# Minibinder design against an Aphidinae DUF659 domain-containing protein

Target, a DUF659 domain-containing protein from Aphidinae (possibly a single domain of it): MIHVTCLAHGMHRIAEEIRRHFPNVDKLISRVKQVFLKAPSRTILFKTEAPVIPLPPEPILTRWGTWLQAASYYCQYFKEIYKVLQLLDSNDAVSIREAKIIVTDRSVEMKT

Starting minibinder: GSSELAEAIKEAAKAALRLLKELLEESKDFEEAEEIIEEAQEAFEEIIEEFAREGPSDITALLKAAVKLAERFARVVEIIKRRG

Structure prediction before any mutation:
């Protein structure tokens, strides 16, 4: 007999195990959000260059559903995110440099 | 390269299936467990085959693989919820 709480816990374990194998997705979500966090001029640029898509979602990465929503957003709108990031100057912030590295990195490691 | 992405997908799917089997073995609905495991296994194998043929393991391929694997797992969860 499985309790409802035991089933929910087991499903969370499985979801977290899947996520654990894609740490660079977590990194992408976090770094790109940081570029636009508390950055009015970059937010204006984003809205100008990609007016039909929402701003990058909040990186609450401790929740499976929120992680999936964020990963799906970047999968769907990757071209627009890449374009906006390429318009930013890497010298303006570490977050910009780091985000640009992630979106152009073709040797991304999957595991340590 | 592309072998690293394919291996990551294989390892993630294998780990997820192992945990799913453990969860369903604790269930009272054992006659349905085989059907759920087989469906999940087929879905994950389909994803593994897709990305075994893909090119370099850039962040776009990573995103696609992660989302597809997670969406298929979410469907398995919905099946379990309906039957549970």
């Amino acid at each position: 007999m499985i309790h409802v709480t035991c089933l929910a816990h087991g499903m969370h374990r499985i979801a977290e195990e899947i996520r654990r194998h894609f740490p660079n997705v977590d990194k992408l979500i976090s770094r790109v959000k940081q570029v636009f966090l508390k950055a009015p001029s970059r937010t204006i640029l984003f809205k100008t260059e990609a007016p039909v898509i929402p701003l990058p979602p909040e990186p609450i990465l401790t929740r499976w559903g929120t992680w999936l929503q964020a990963a799906s957003y970047y999968c769907q709108y990757f071209k627009e995110i890449y374009k906006v990031l390429q318009l930013l100057d890497s010298n303006d912030a570490v977050s910009i440099r780091e985000a640009k590295i992630i979106v152009t990195d073709r040797s991304v490691e999957m595991k340590t | 390269g592309s072998s690293e992405l394919a291996e990551a997908i294989k390892e993630a799917a294998k780990a997820a299936l192992r945990l799913l089997k453990e969860l369903l073995e604790e269930s009272k609905d054992f006659e349905e467990a085989e059907e759920i495991i087989e469906e999940a296994q087929e879905a994950f194998e389909e994803i593994i085959e897709e990305f075994a043929r893909e090119g370099p393991s850039d962040i776009t391929a990573l995103l696609k693989a992660a989302v597809k694997l997670a969406e298929r797992f979410a469907r398995v969860v919905e099946i379990i919820k309906r039957r549970g």

All structures and binding effects here were predicted, not measured, and may be mistaken.

## Round 1: L19W

L19, in the binder's first helix, lay against target R13, I14 and E17. When L19W was modeled, the complex was strongly destabilized. No reliable binding pose emerged, probably because the broad, rigid indole could not fit where leucine had rested on the target helix.

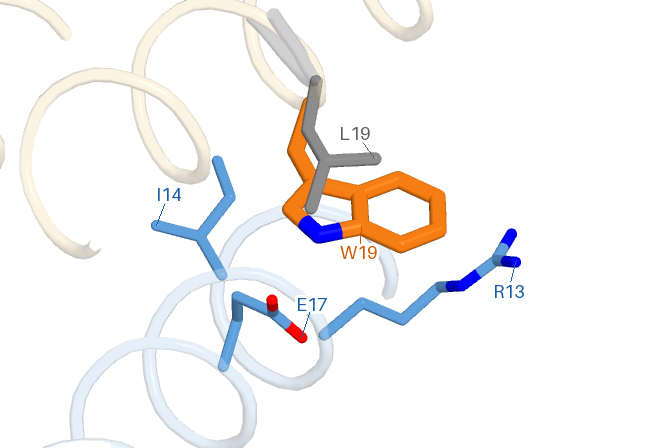
L19W beside target R13, I14 and E17, with the old side chain gray, the new one orange and target residues blue. Each close-up shows one of several predicted models, with close polar atoms joined by dashes; the text goes by what most predictions agree on, which may be fewer bonds.

## Round 2: E22V

Binder E22, also in the first helix, only grazed target R13. The E22V variant was scored against the baseline, and its predicted binding was much worse. It had no dependable pose. So faint a contact does little to explain this, although valine removed a negative charge near the arginine and generally suits helices less well.

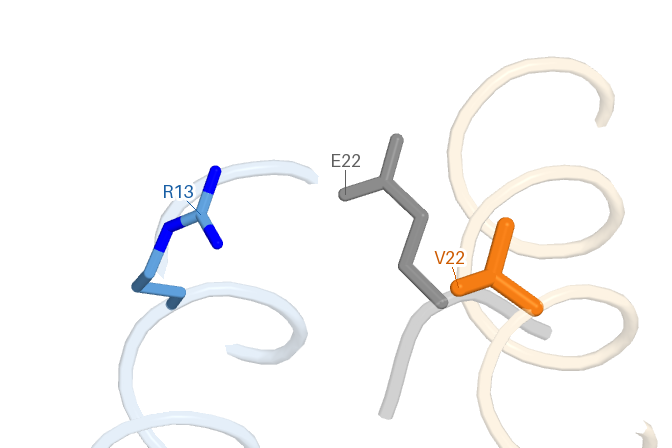
E22V superimposed on the baseline pose, near target R13.

## Round 3: E4M, I59N and V67L

Binder E4 brushed target V108 and M110. In the binder's third helix, I59 nestled against target F78, I102 and V103, and V67 met target A71. Upon E4M, I59N and V67L together, the complex was predicted to form far less readily. The binder could not be placed with confidence. Putting polar asparagine in a hydrophobic patch was a plausible cause, but the mutations' effects could not be separated.

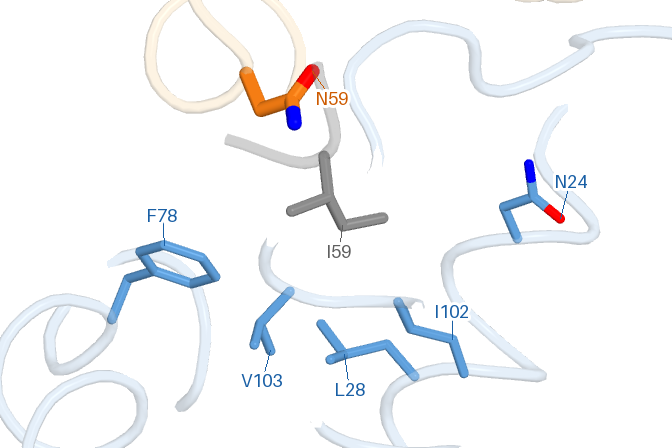
I59N superimposed on the baseline pose, among target N24, L28, F78, I102 and V103.

## Round 4: V77I

V77, in the binder's third helix, touched target M11. When V77I was modeled, the stability of the complex was essentially unaffected, and the baseline was kept. Isoleucine still met M11, while binder F73 lost its contact with that methionine. The extra methyl group may simply have redistributed the packing.

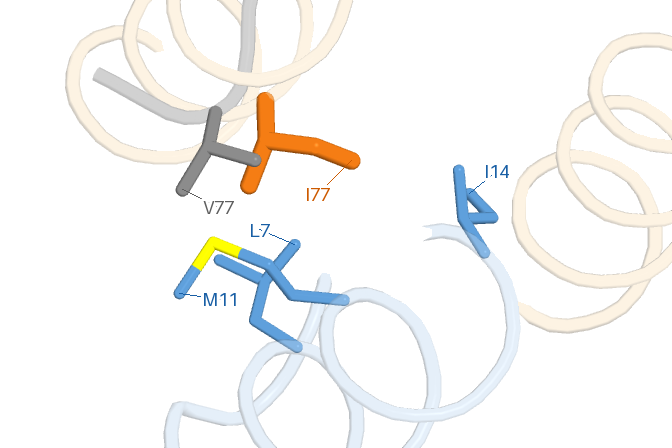
V77I with target L7, M11 and I14.

## Round 5: A16V

A16, in the binder's first helix, sat against target I18. The A16V variant's predicted binding was about equal to the baseline's, so it was not adopted. Valine reached target I14 as well as I18. There was apparently room for a slightly larger hydrophobic group, but little to gain from it.

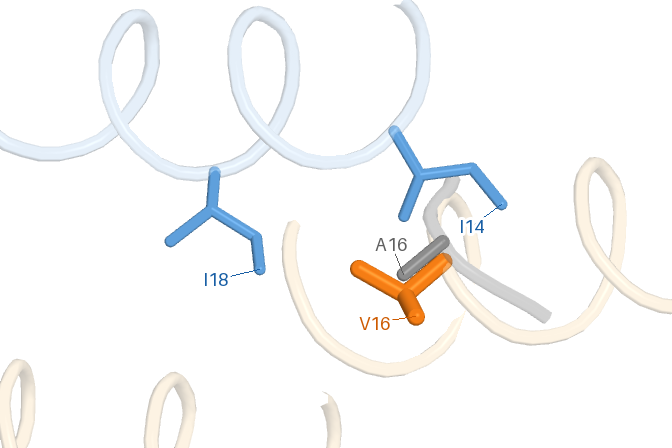
A16V with target I14 and I18.

## Round 6: E71R

E71, in the binder's third helix, made only glancing contact with target L68 and S72. Upon E71R, the modeled complex formed about as readily as before, and the baseline stood. Arginine made a hydrogen bond to target S72. At the rim of an interface, such a bond may do little more than replace one to water.

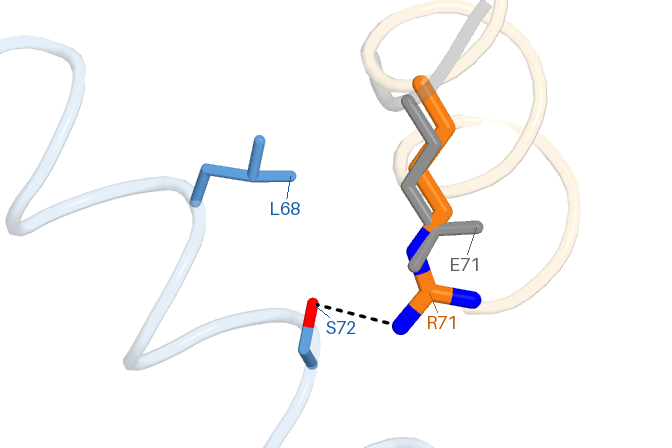
E71R with target L68 and S72.

## Round 7: A15E

A15, in the binder's first helix, rested on target E17. When A15E was modeled, the complex was severely destabilized. No convincing pose was found. Glutamate would have brought both bulk and a negative charge up against the target's own glutamate, and either could have pushed the helices apart.

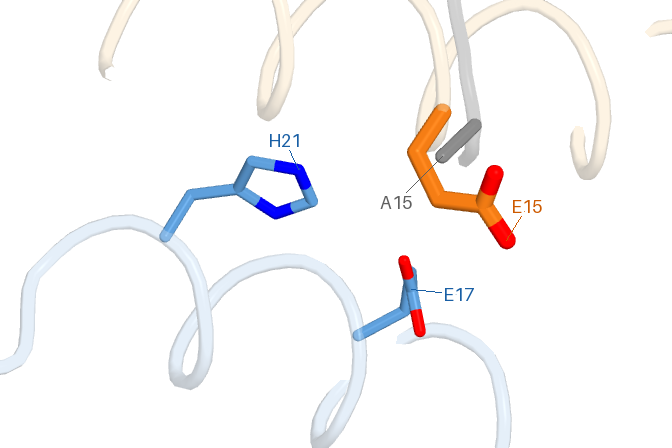
A15E superimposed on the baseline pose, near target E17 and H21.

## Round 8: V67F

V67, in the binder's third helix, faced target A71. Scored against the baseline, the V67F variant was predicted to bind far worse. Its placement on the target was uncertain. Valine against alanine suggests closely spaced helices with no room for an aromatic ring. Crowding could also have contributed in round 3, which included V67L.

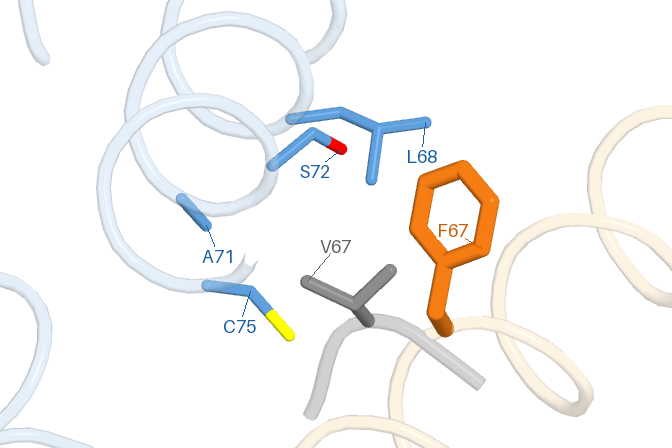
V67F superimposed on the baseline pose, near target L68, A71, S72 and C75.

## Round 9: L19R

Binder L19 still lay across target R13, I14 and E17. Upon L19R, the complex was computed to form much less readily. No trustworthy pose remained, even though arginine might in principle have paired with target E17. With both tryptophan and arginine disfavored, the site seemed to need a compact, nonpolar side chain. Repulsion from target R13 may have added to arginine's cost.

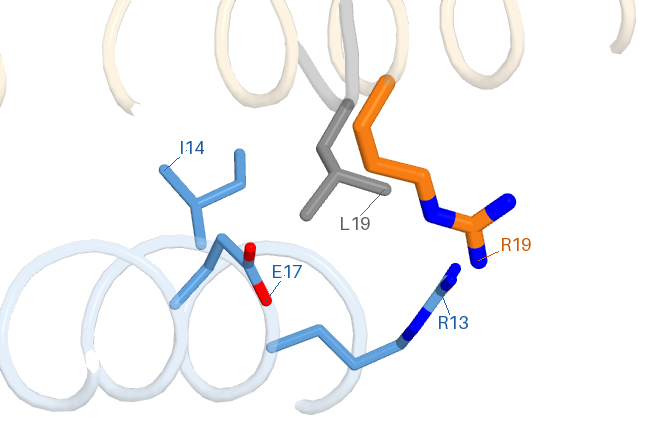
L19R superimposed on the baseline pose, with target R13, I14 and E17.

## Round 10: S27H

S27, in the loop after the binder's first helix, touched target I2. When S27H was modeled, the complex was stabilized, and this variant became the baseline. Histidine leaned on target L7 instead, and a backbone hydrogen bond appeared elsewhere, between binder S57 and target V108. The ring probably covered hydrophobic surface that serine was too small to reach.

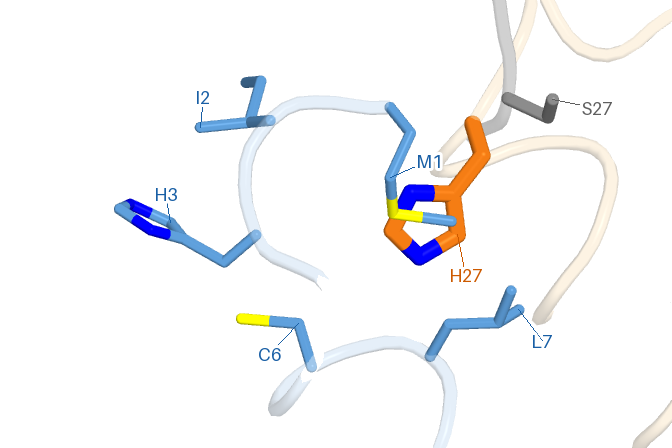
S27H with target M1, I2, H3, C6 and L7.

## Round 11: L23P

In the new baseline, L23 of the binder's first helix fitted against target L7, G10 and M11. The L23P variant's predicted binding was far worse. It yielded no reliable pose. Proline lacks the backbone NH that a helix needs, so it likely distorted the helix while also removing leucine's packing.

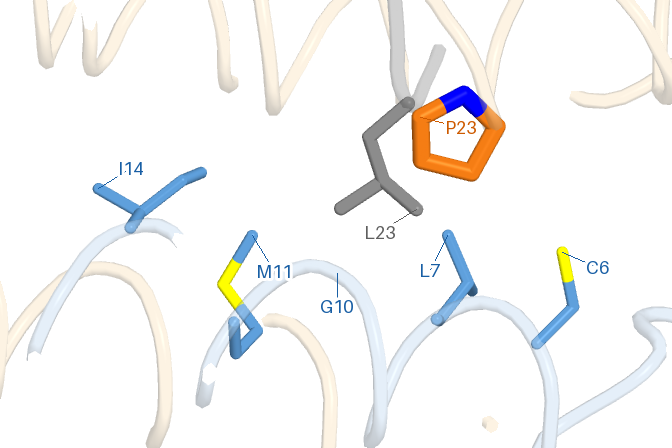
L23P with target C6, L7, G10, M11 and I14.

## Round 12: L23M

This mutation replaced the same binder leucine, which contacted target L7, G10 and M11. Upon L23M, the modeled complex formed less readily, and the baseline was retained. Methionine held on to L7 and G10 but not M11. Binder S57 also lost its bond to target V108, and binder L62 its contact with target V25. Branched leucine may have filled the hollow over the glycine better than a slender, flexible chain did.

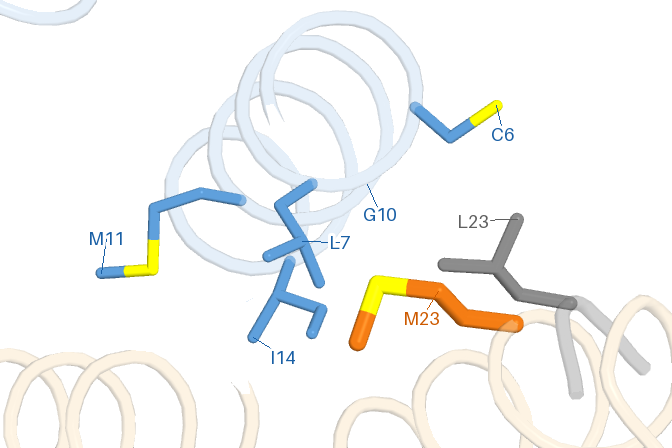
L23M with target C6, L7, G10, M11 and I14.

## Round 13: E34R

E34, in the binder's second helix, had no lasting contact with the target. When E34R was modeled, the complex was greatly destabilized. Arginine made no lasting contact either. Elsewhere, binder L63 gained target A71, while binder A8, S57 and I59 lost target M110, V108 and V103, respectively. These shifts did not clearly explain so large an effect. The charge reversal may have acted on the binder's own fold.

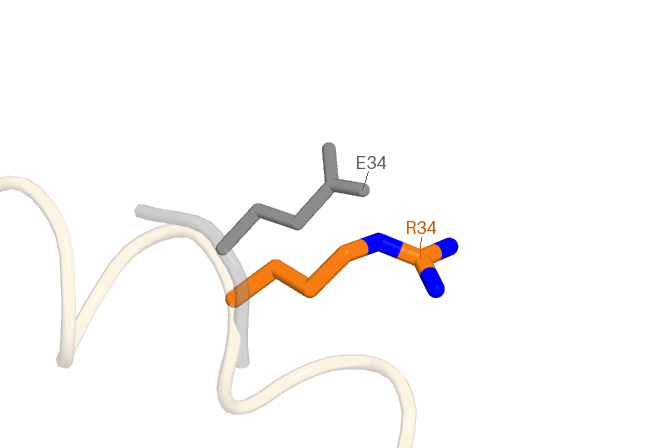
E34R, with no target residue near enough to be drawn.

## Round 14: E11S, L23M and F73N

Binder E11 skimmed target H21, and binder L23 met target L7, G10 and M11. F73, in the binder's third helix, spread over target M11, I14, A15 and I18. The variant with E11S, L23M and F73N was predicted to bind far worse than the baseline.

On the binder, S11 hydrogen-bonded to target H21 and M23 kept leucine's partners. N73 hydrogen-bonded to the backbone of target M11 and still touched A15 and I18, but no longer I14. Other contacts shifted too. The new polar bonds probably could not replace an aromatic ring in a hydrophobic patch, although F73N was not isolated and L23M had been unfavorable alone.

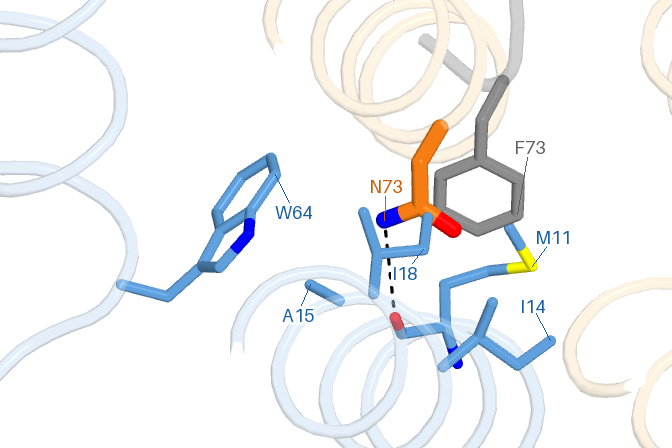
F73N with target M11, I14, A15, I18 and W64.

## Round 15: E4D, I59D and A66R

Binder E4 lay near the like-charged target E109. Binder I59 contacted target N24, F78 and V103, and binder A66 abutted target F22. Upon E4D, I59D and A66R together, the complex was predicted to form far less readily. No credible pose was obtained. Burying aspartate near target F78, or forcing arginine into alanine's space, could each have been responsible. As in round 3, a polar residue at binder position 59 was suspect but unproven.

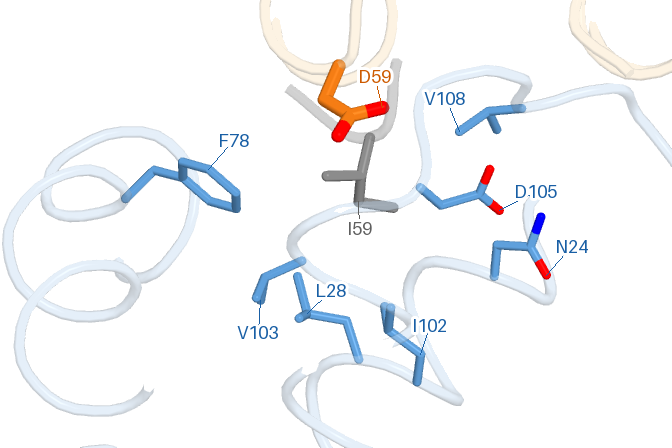
I59D superimposed on the baseline pose, among target N24, L28, F78, I102, V103, D105 and V108.

## Round 16: A74Q

A74, in the binder's third helix, made no consistent contact with the target. When A74Q was modeled, the complex was stabilized, and the mutation joined S27H in the baseline. Glutamine hydrogen-bonded to target W64, and binder E26 gained a bond to the backbone of target T5. The longer side chain likely helped by reaching a new partner without giving up existing packing.

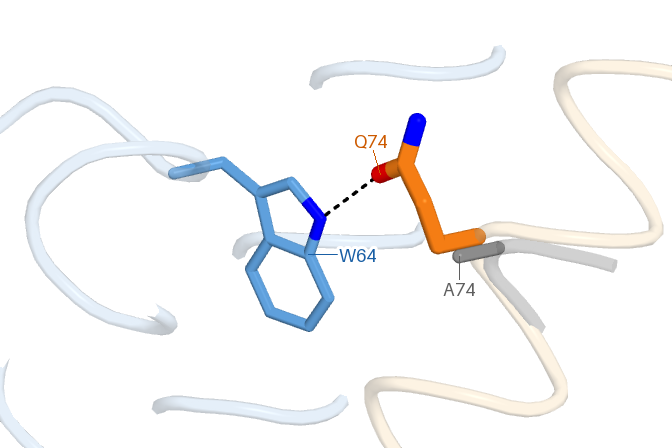
A74Q beside target W64.

## Round 17: T60L, L62F and G84Q

In the binder's third helix, T60 only just reached target F78, while L62 contacted target F22, V25, V108 and M110. The binder's terminal G84 had no steady partner. The variant with T60L, L62F and G84Q was judged better in predicted binding, and all three were carried forward.

Binder L60 now packed against target F78, binder F62 against target F22 and N24, and binder Q84 against target L7. Position 62 gave up its other partners. Binder A8 also left target M110, and the bonds from binder E26 and S57 to target T5 and V108 disappeared. Fuller coverage of the target's phenylalanines and L7 may have outweighed these losses, but no single mutation could be credited.

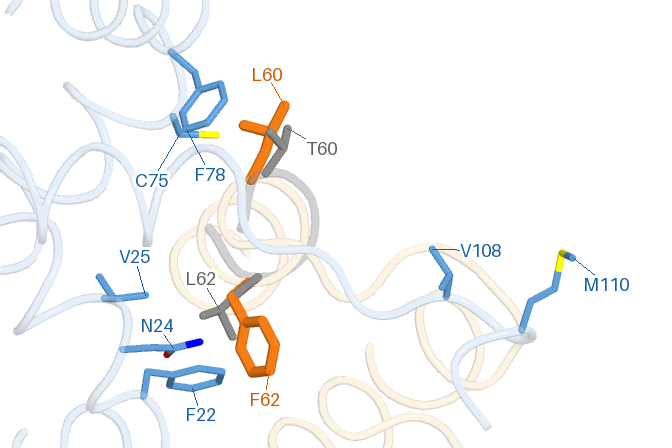
L62F and T60L with target F22, N24, V25, C75, F78, V108 and M110.

## Round 18: E11R

E11, in the binder's first helix, lightly touched target H21. Upon E11R, the modeled complex formed about as readily, so the baseline was unchanged. Arginine's contact with H21 was just as faint, and binder I9 picked up target F22. The position was probably exposed enough to accept either charge.

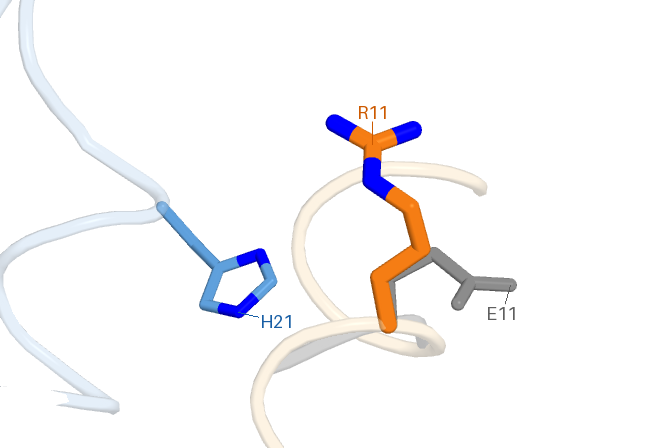
E11R beside target H21.

## The best design and what the target favors

The best design came from round 17 and carried S27H, T60L, L62F, A74Q and G84Q. It was predicted to bind far better than the starting design, with a confidently modeled interface.

Its sequence: GSSELAEAIKEAAKAALRLLKELLEEHKDFEEAEEIIEEAQEAFEEIIEEFAREGPSDILAFLKAAVKLAERFQRVVEIIKRRQ

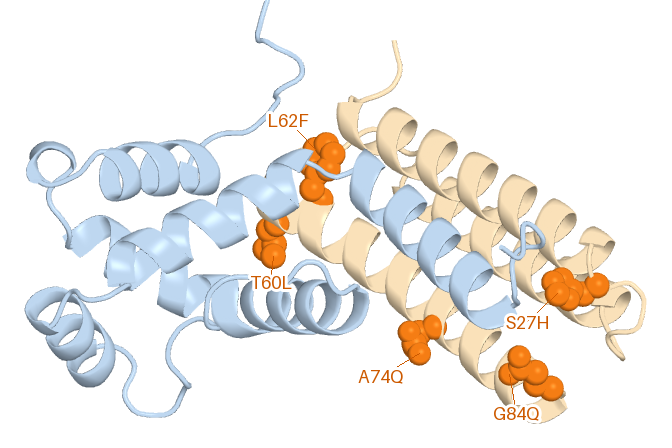
The final complex, with the target pale blue, the binder pale orange and the side chains changed from the start as orange spheres.

The predictions favored a closely fitted, largely hydrophobic face built from the binder's first and third helices. On the first, leucine was preferred at position 19, against target I14 and E17, and at position 23, over target L7, G10 and M11. On the third, binder F73 covered target M11, I14, A15 and I18, while binder I59, L60, F62 and L63 covered the patch running from target F22 to F78. Large nonpolar side chains appeared to suit these third-helix sites, though that evidence came from combined mutations and modeled contacts.

Small side chains were favored where the helices came close, as with binder A15 at target E17, V67 at target A71 and possibly A66 at target F22. At the margins, the models rewarded histidine at binder position 27, against target L7, and glutamine at 74, hydrogen-bonded to target W64. The substitutions tried singly at binder positions 11, 16, 71 and 77 made little predicted difference.

The predictions argued against bulk or charge at the tight sites, proline within the first helix, and probably polar residues at binder positions 59 and 73. They also favored keeping binder E22 and E34, despite their scant contact with the target.